# Reshaping a minibinder against an HxlR family regulator

The target, an HxlR family transcriptional regulator from Streptomyces: MTRERAQDPNVCGVTAAIAVIDGKWKTVLLWVLESGPHRPAELRRRLPGLSEKVLTQALREMETDGLVHREVHDVLPLKTVYSLTDFGRELSEALAPLSDWGHRRLEKMAAP

The starting minibinder, 85 residues long: SGLSKDEIKEIIKKAAKDRIEEAKLSKEESEEVEDYAFDLMHKASMITKDEFIDYMKKAVEKQKEYGQKNLYEVAKRVYEALVNN

The two are predicted to dock like this:
Amino acid sequence: MTRERAQDPNVCGVTAAIAVIDGKWKTVLLWVLESGPHRPAELRRRLPGLSEKVLTQALREMETDGLVHREVHDVLPLKTVYSLTDFGRELSEALAPLSDWGHRRLEKMAAP
Amino acid sequence: SGLSKDEIKEIIKKAAKDRIEEAKLSKEESEEVEDYAFDLMHKASMITKDEFIDYMKKAVEKQKEYGQKNLYEVAKRVYEALVNN
Repeated sequence: MTRERAQDPNVCGVTAAIAVIDGKWKTVLLWVLESGPHRPAELRRRLPGLSEKVLTQALREMETDGLVHREVHDVLPLKTVYSLTDFGRELSEALAPLSDWGHRRLEKMAAP
Repeated sequence: SGLSKDEIKEIIKKAAKDRIEEAKLSKEESEEVEDYAFDLMHKASMITKDEFIDYMKKAVEKQKEYGQKNLYEVAKRVYEALVNN
């Protein structure tokens, strides 16, 4: 898209990365999926405040952005399973230092 | 008129709740039914209504064949509600 080169905020790599993890749930979903593939019901159980509608939208967006892979297993009951792509795992790993910084900030805010 | 996706999801929730209550399912059995319902609602969001109806027809046949009684009853009830609307 030609407009993107001239006035695109995505010129900054950090801005581009933040755009794919916007919203409350995508970073948490990356964290959960680091441990392996999950069914939607398993994701919900690990994240009990997450409605089906919100989960489905977040997973759809993450799939569009190339962060997760959706696979249908031909077993009974028929299962849809989400896992991190290589690109999603790279993003998850890139977020680790930022997570560490965030935890240190939370500790600073909580200190008497 | 046709069912909205929200109405389909309510049908799925009701089928699961009714099976749990009618069969007085254990905690473990209830969790399996609730998980199945959640996965079905997710599937309903990902495909068209007509595709979901066809999926449910196949799901009823497969659950019956494999003898998973609780999931069969949920799938059957969902499918019947979809085709009778």

The target's site includes helical residues Pro40, Ala41, Glu42, Arg44, Arg45, Glu52, Lys53, Thr56 and Arg60. Its strands supply Arg70, Lys79, Thr80 and Tyr82, and its loops Arg39, Asp74, Leu76, Pro77 and Leu78. The binder meets it mainly through helix 2.

All structures and outcomes here are computed, and none has been confirmed by experiment. Each mutant is made from the best design so far and compared with it, and only improvements carry forward.

## Y66N

Does Y66N bind better or worse than the starting design? Better, by prediction, so it carries forward. In binder helix 3, Tyr66 rests against target Leu76, whereas the smaller Asn66 only grazes target Pro77. These contacts do not explain the gain.

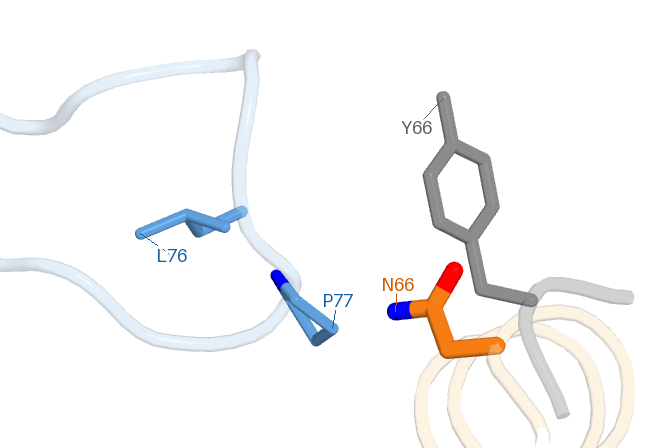
Y66N, with the old side chain gray, the new one orange, and target Leu76 and Pro77 blue. Only one of the repeated predictions is pictured each time, with dashes for its possible hydrogen bonds; only those that persist from model to model count as bonds in the text.

## H42D

Would H42D hold the target more firmly? No, the modelled hold is less firm. In binder helix 2, His42 lies against target Pro40 and hydrogen-bonds to Thr56, Tyr82 and Glu52. Asp42 trades all this for a salt bridge to target Arg70, apparently too little compensation.

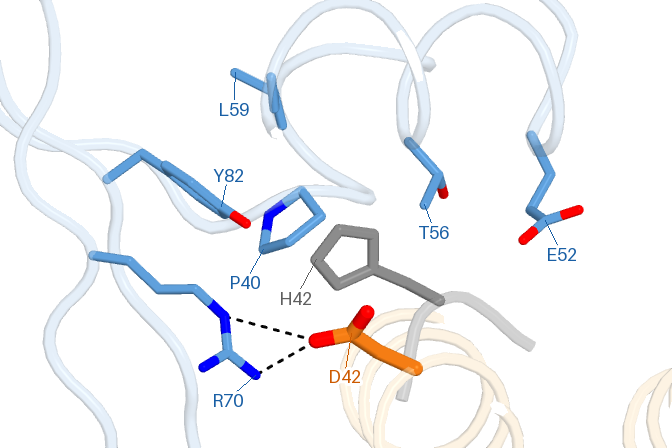
H42D with target Pro40, Glu52, Thr56, Arg70 and Tyr82.

## Y36Q

Is Y36Q expected to increase affinity? No, little change is expected. Binder Tyr36 leans on target Leu78, while Gln36 only brushes target Arg39. Binder Gln63 gains contact with target Leu76, which may offset the loss.

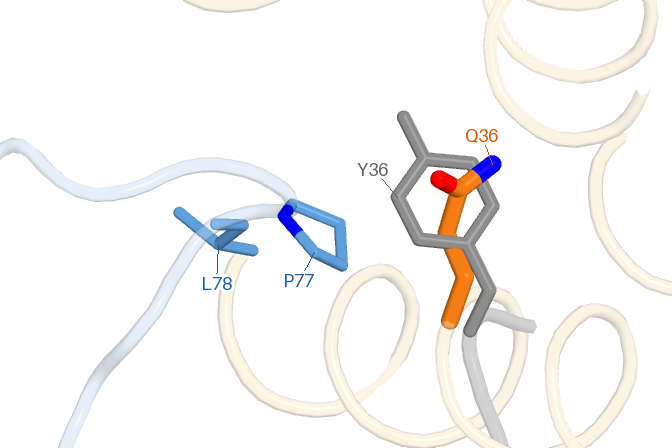
Y36Q with target Pro77 and Leu78.

## D39R

Keep or toss D39R? Toss, as predicted binding is far worse. Binder Asp39 forms a salt bridge with target Arg39 and a hydrogen bond to the backbone of target Ala41. The mutant cannot be placed reliably, plausibly because it sets one positive charge against another.

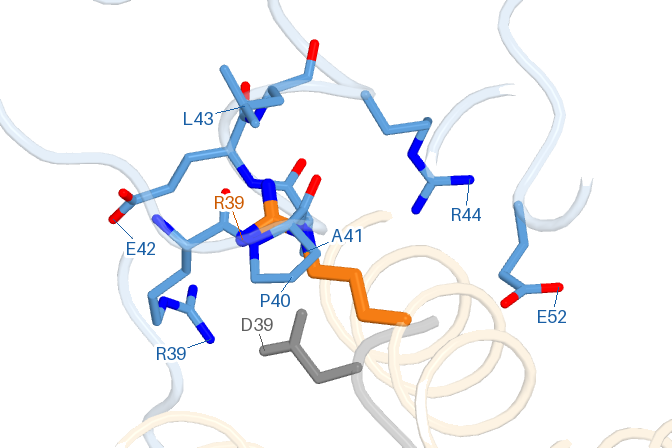
D39R laid onto the earlier pose, with target Arg39, Pro40, Ala41 and Glu42.

## Y36L/F38G/H42I

Is binding enhanced by Y36L/F38G/H42I? No, it is predicted to be greatly diminished. Binder Phe38 nestles among target Pro40, Ala41, Arg44, Ser51, Glu52 and Leu55, a patch glycine cannot fill. Binder Ile42 lacks histidine's hydrogen bonds, Leu36 makes only glancing contact, and the pose shifts. The blame cannot be assigned to one substitution.

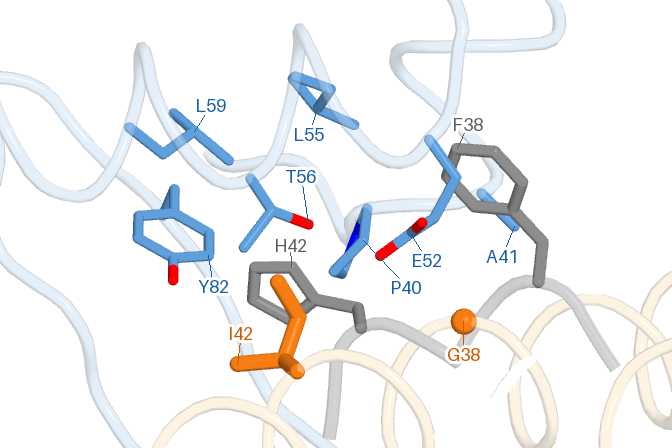
F38G/H42I with target Pro40, Ala41, Glu52, Leu55, Thr56 and Tyr82.

## F38Y/H42D/M46D

Does F38Y/H42D/M46D bind better or worse than the best design so far? Predicted binding improves, and all three substitutions carry forward. Binder Tyr38 keeps a ring against target Pro40, Ala41, Arg44 and Glu52. Where binder Met46 simply lies against target Thr56, Arg60 and Arg70, Asp46 forms salt bridges with both arginines. Binder Asp42 does too, and hydrogen-bonds to target Tyr82. Elsewhere, binder Asp6 and Asp35 gain salt bridges to target Lys53 and Arg39, respectively.

Since H42D alone is a setback, context matters. The aspartates may suit this basic patch as a pair, though no mutant isolates that effect.

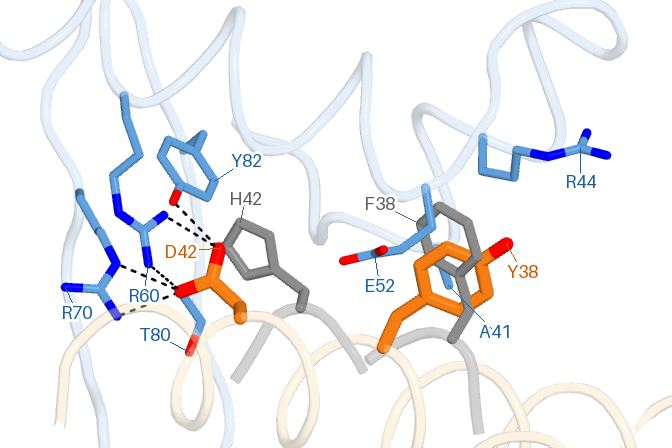
F38Y/H42D with target Ala41, Arg44, Glu52, Arg60, Arg70 and Tyr82.

## I47L

Would I47L give a firmer hold? No, the computed hold is about the same. Neither side chain at this binder loop position makes lasting contact with the target.

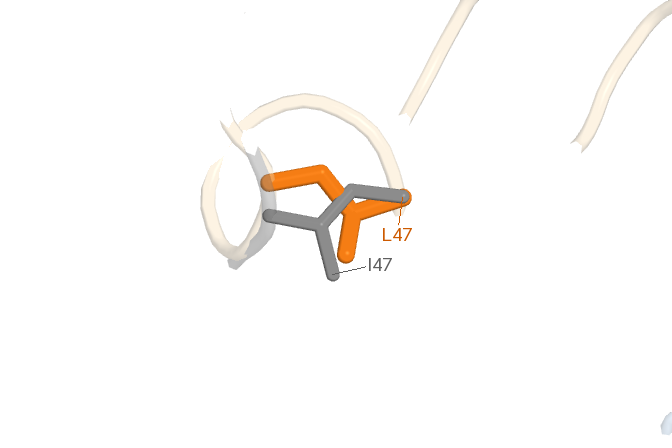
I47L, with no target residue near enough to draw.

## S45D

Should we expect higher affinity from S45D? No, a decrease is expected. In binder helix 2, Ser45 skims target Thr56 and Arg60. Asp45 settles against Thr56 but brings its negative charge near target Glu52, a likely source of repulsion.

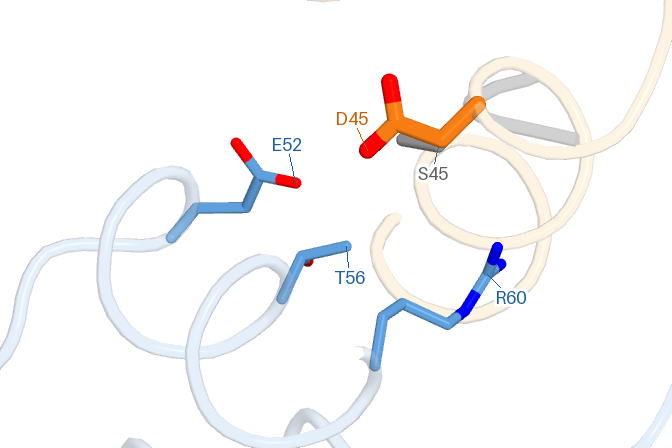
S45D with target Glu52, Thr56 and Arg60.

## D35S/Y36L/D46Y

Is D35S/Y36L/D46Y one to keep or toss? Toss, for modelled binding falls sharply. Binder Ser35 replaces salt bridges to target Arg39 and Arg45 with a hydrogen bond to Arg45, and binder Leu36 loses target Pro77. Binder Tyr46 hydrogen-bonds to target Glu63 but gives up the bridges to Arg60 and Arg70. Lost charge pairing is a plausible cause.

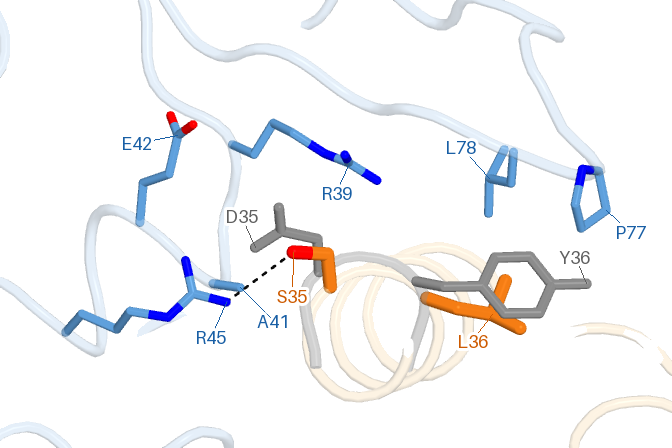
D35S/Y36L with target Arg39, Glu42, Arg45 and Pro77.

## D35S

Does D35S alone enhance binding? No, predicted binding is greatly diminished. In binder helix 2, Asp35 pairs with target Arg39 and Arg45, while neutral serine only hydrogen-bonds to Arg45. Those bridges seem to far outweigh any repulsion from nearby target Glu42.

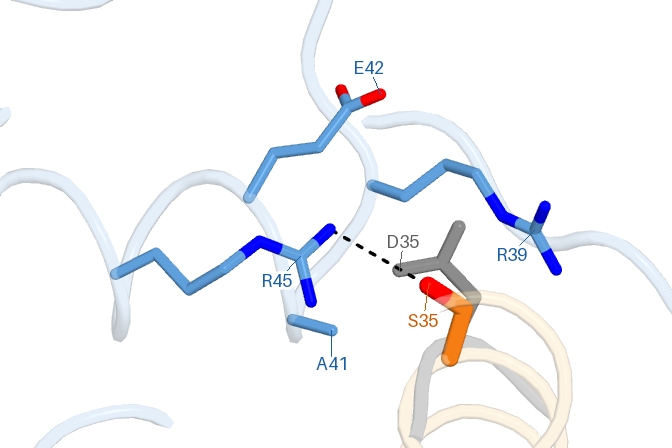
D35S with target Arg39, Ala41, Glu42 and Arg45.

## Q63L

Does Q63L bind better or worse? Neither, by prediction. In binder helix 3, Gln63 touches target Pro77 and Leu63 finds no consistent partner, suggesting that this contact contributes little.

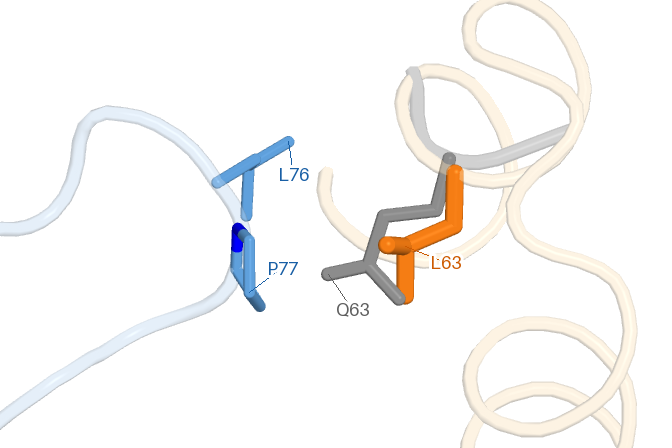
Q63L with target Leu76 and Pro77.

## D39S/K43L/K62R

Would the binder grip more firmly with D39S/K43L/K62R? No, the predicted grip is far weaker. Binder Ser39 still hydrogen-bonds to target Thr80 but loses the salt bridge to target Arg39. Binder Leu43 retains target Leu78 but loses lysine's bridge to Asp74, and binder Arg62 has only faint contact with target Leu76. The missing bridges probably matter, though their shares are unknown.

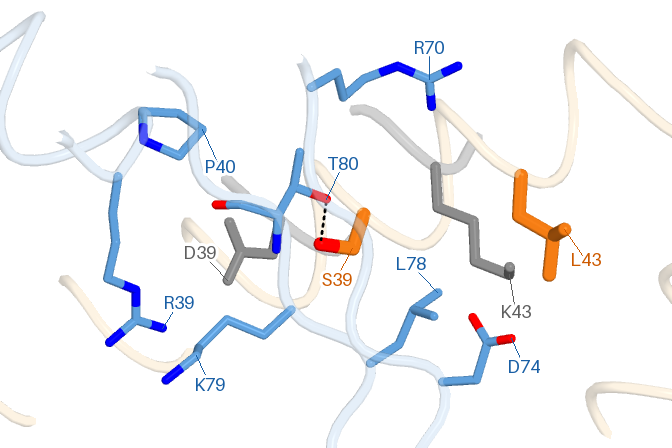
D39S/K43L with target Arg39, Asp74, Leu78 and Thr80.

## A59L

Is A59L expected to raise affinity? No, it is expected to stay about level. In binder helix 3, alanine and leucine alike scarcely reach target Leu76, so the added bulk appears to buy little.

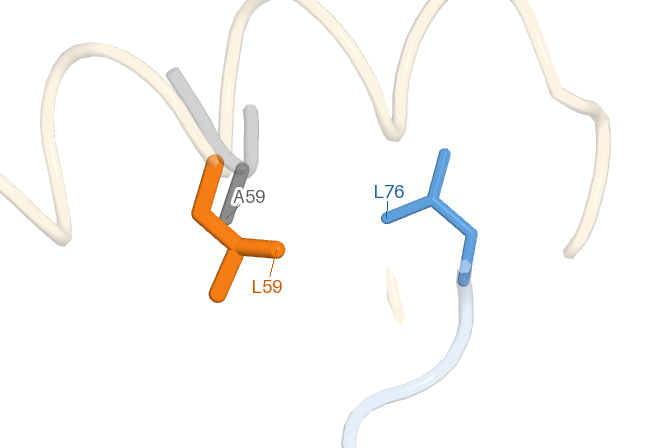
A59L with target Leu76.

## A59K

Should A59K stay or go? It goes, with far worse predicted binding. Binder Ala59 only grazes target Leu76, while Lys59 gains a salt bridge to target Asp74. The contacts leave this drop unexplained, and a new bridge is evidently no guarantee of improvement.

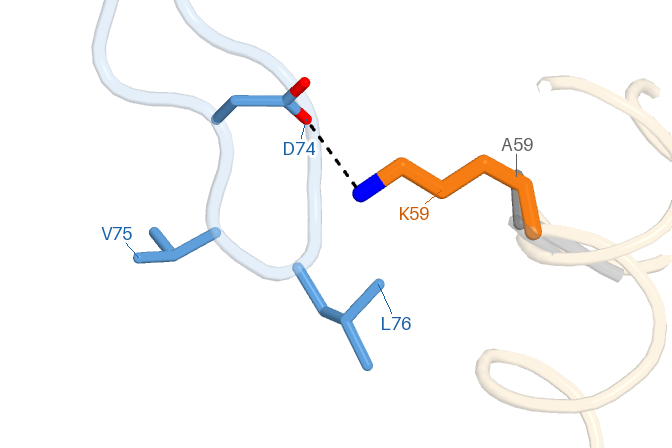
A59K with target Asp74, Val75 and Leu76.

## Y36M/M41N/Q63V

Is binding strengthened by Y36M/M41N/Q63V? No, it is computed to be much weaker. Beforehand, binder Tyr36 and Gln63 touch target Pro77, and binder Met41 lies against target Glu52. The mutant yields no dependable arrangement, so its contacts cannot tell us why.

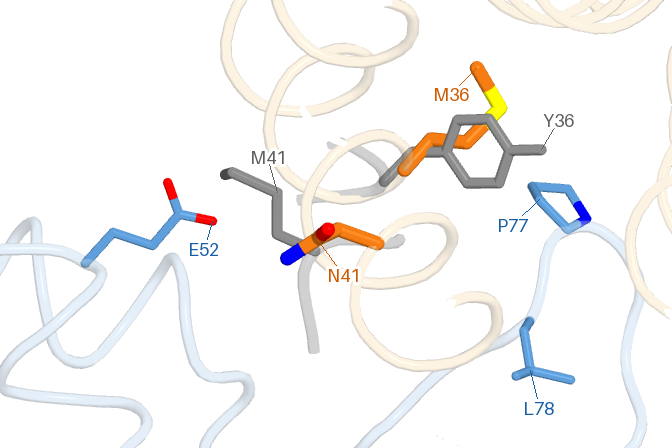
Y36M/M41N with target Glu52, Pro77 and Leu78.

## Y38W

Does the Y38W mutant bind the target better than the best design so far? No, predicted binding is about the same. Binder Trp38 keeps tyrosine's contacts with target Pro40, Ala41, Arg44 and Glu52, and adds Leu55. The patch seems to accept a larger ring without rewarding it.

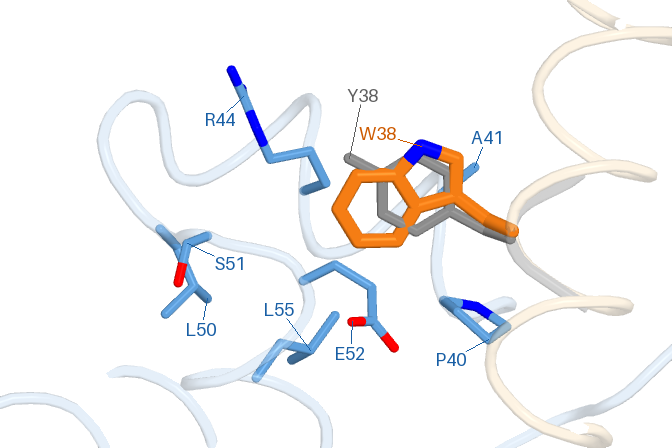
Y38W with target Pro40, Ala41, Arg44, Glu52 and Leu55.

## Y38W/S45D/Q63Y

Would Y38W/S45D/Q63Y hold on more tightly? No, less tightly, as modelled. Binder Trp38 again reaches target Leu55, and binder Tyr63 adds contact with target Leu76 and a hydrogen bond to the Leu78 backbone. But binder Asp45 again sits near target Glu52 and, given its effect alone, is the likeliest cause.

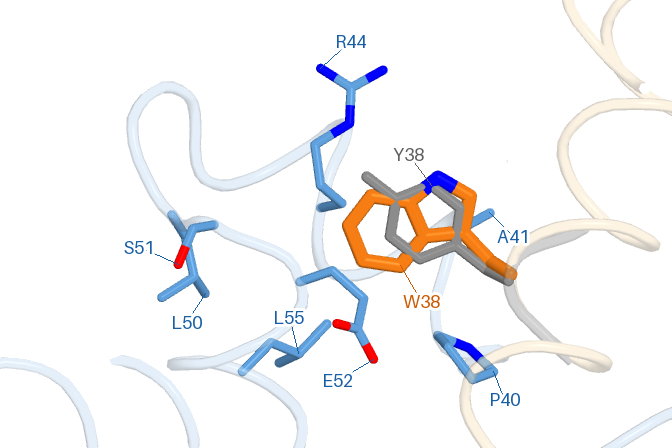
The Y38W substitution of this mutant, with target Pro40, Arg44, Glu52 and Leu55.

## Y38K/Y55R/Q63I

Do we keep or toss Y38K/Y55R/Q63I? Toss, since predicted binding drops steeply. The binder loses the Tyr38 ring beside target Arg44, the Tyr55 ring against target Asp74 and Leu76, and Gln63 at target Pro77. No trustworthy complex emerges. Lost aromatic packing and extra positive charge near an arginine-rich site may both contribute.

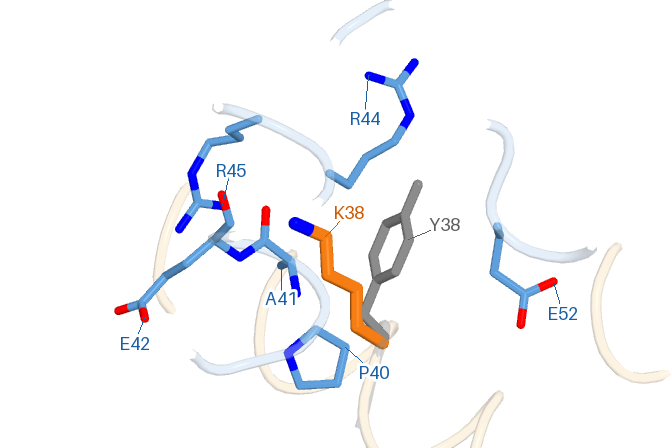
Y38K laid onto the earlier pose, with target Pro40, Ala41, Arg44, Arg45 and Glu52.

## M41H

Is binding enhanced by M41H? No, it is predicted to be far weaker. In binder helix 2, Met41 lies against target Glu52, whereas the mutant has no reliable placement. A stiffer, polar ring may fit poorly where flexible methionine sits.

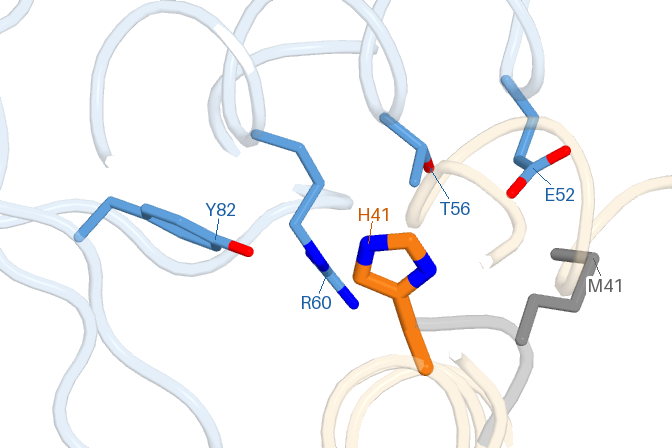
M41H laid onto the earlier pose, with target Glu52, Thr56, Arg60 and Tyr82.

## F38Y/H42D/M46D/Y66N and what the target wants

The best design overall carries F38Y/H42D/M46D/Y66N. It is predicted to bind far better than the start, with a confidently modelled interface in which binder Asn66 hydrogen-bonds to the backbone of target Leu76.

Its sequence: SGLSKDEIKEIIKKAAKDRIEEAKLSKEESEEVEDYAYDLMDKASDITKDEFIDYMKKAVEKQKENGQKNLYEVAKRVYEALVNN

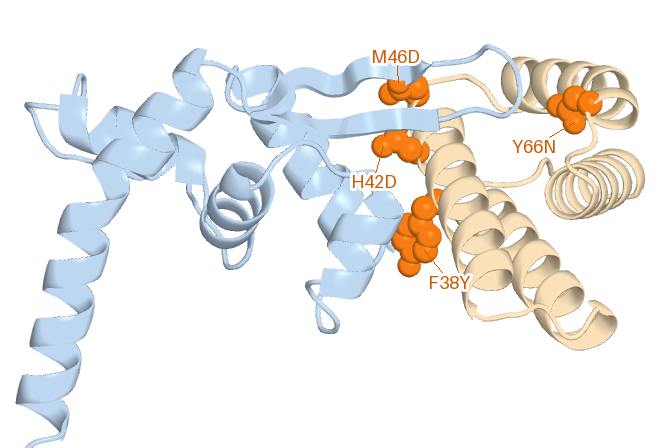
The whole final complex, with the target pale blue, the binder pale orange and the substituted side chains as orange spheres.

The predictions favor acidic side chains along binder helix 2, placed to meet the target's arginines. Binder Asp35 pairs with target Arg39 and Arg45, binder Asp39 with target Arg39, and binder Asp42 and Asp46 with target Arg60 and Arg70. Asp42 is favored only in the company of Tyr38 and Asp46.

They also favor an aromatic ring at binder position 38, methionine at 41 and asparagine over tyrosine at 66. Binder Lys43 and Tyr55 engage target Asp74 and look worth preserving, though neither is tested alone. Binder positions 36, 47 and 63 tolerate the single substitutions tried.

In the binder, the predictions argue against removing the acid at 35 or 39, putting histidine at 41 or lysine at 59, and adding an acid at 45, where it faces target Glu52.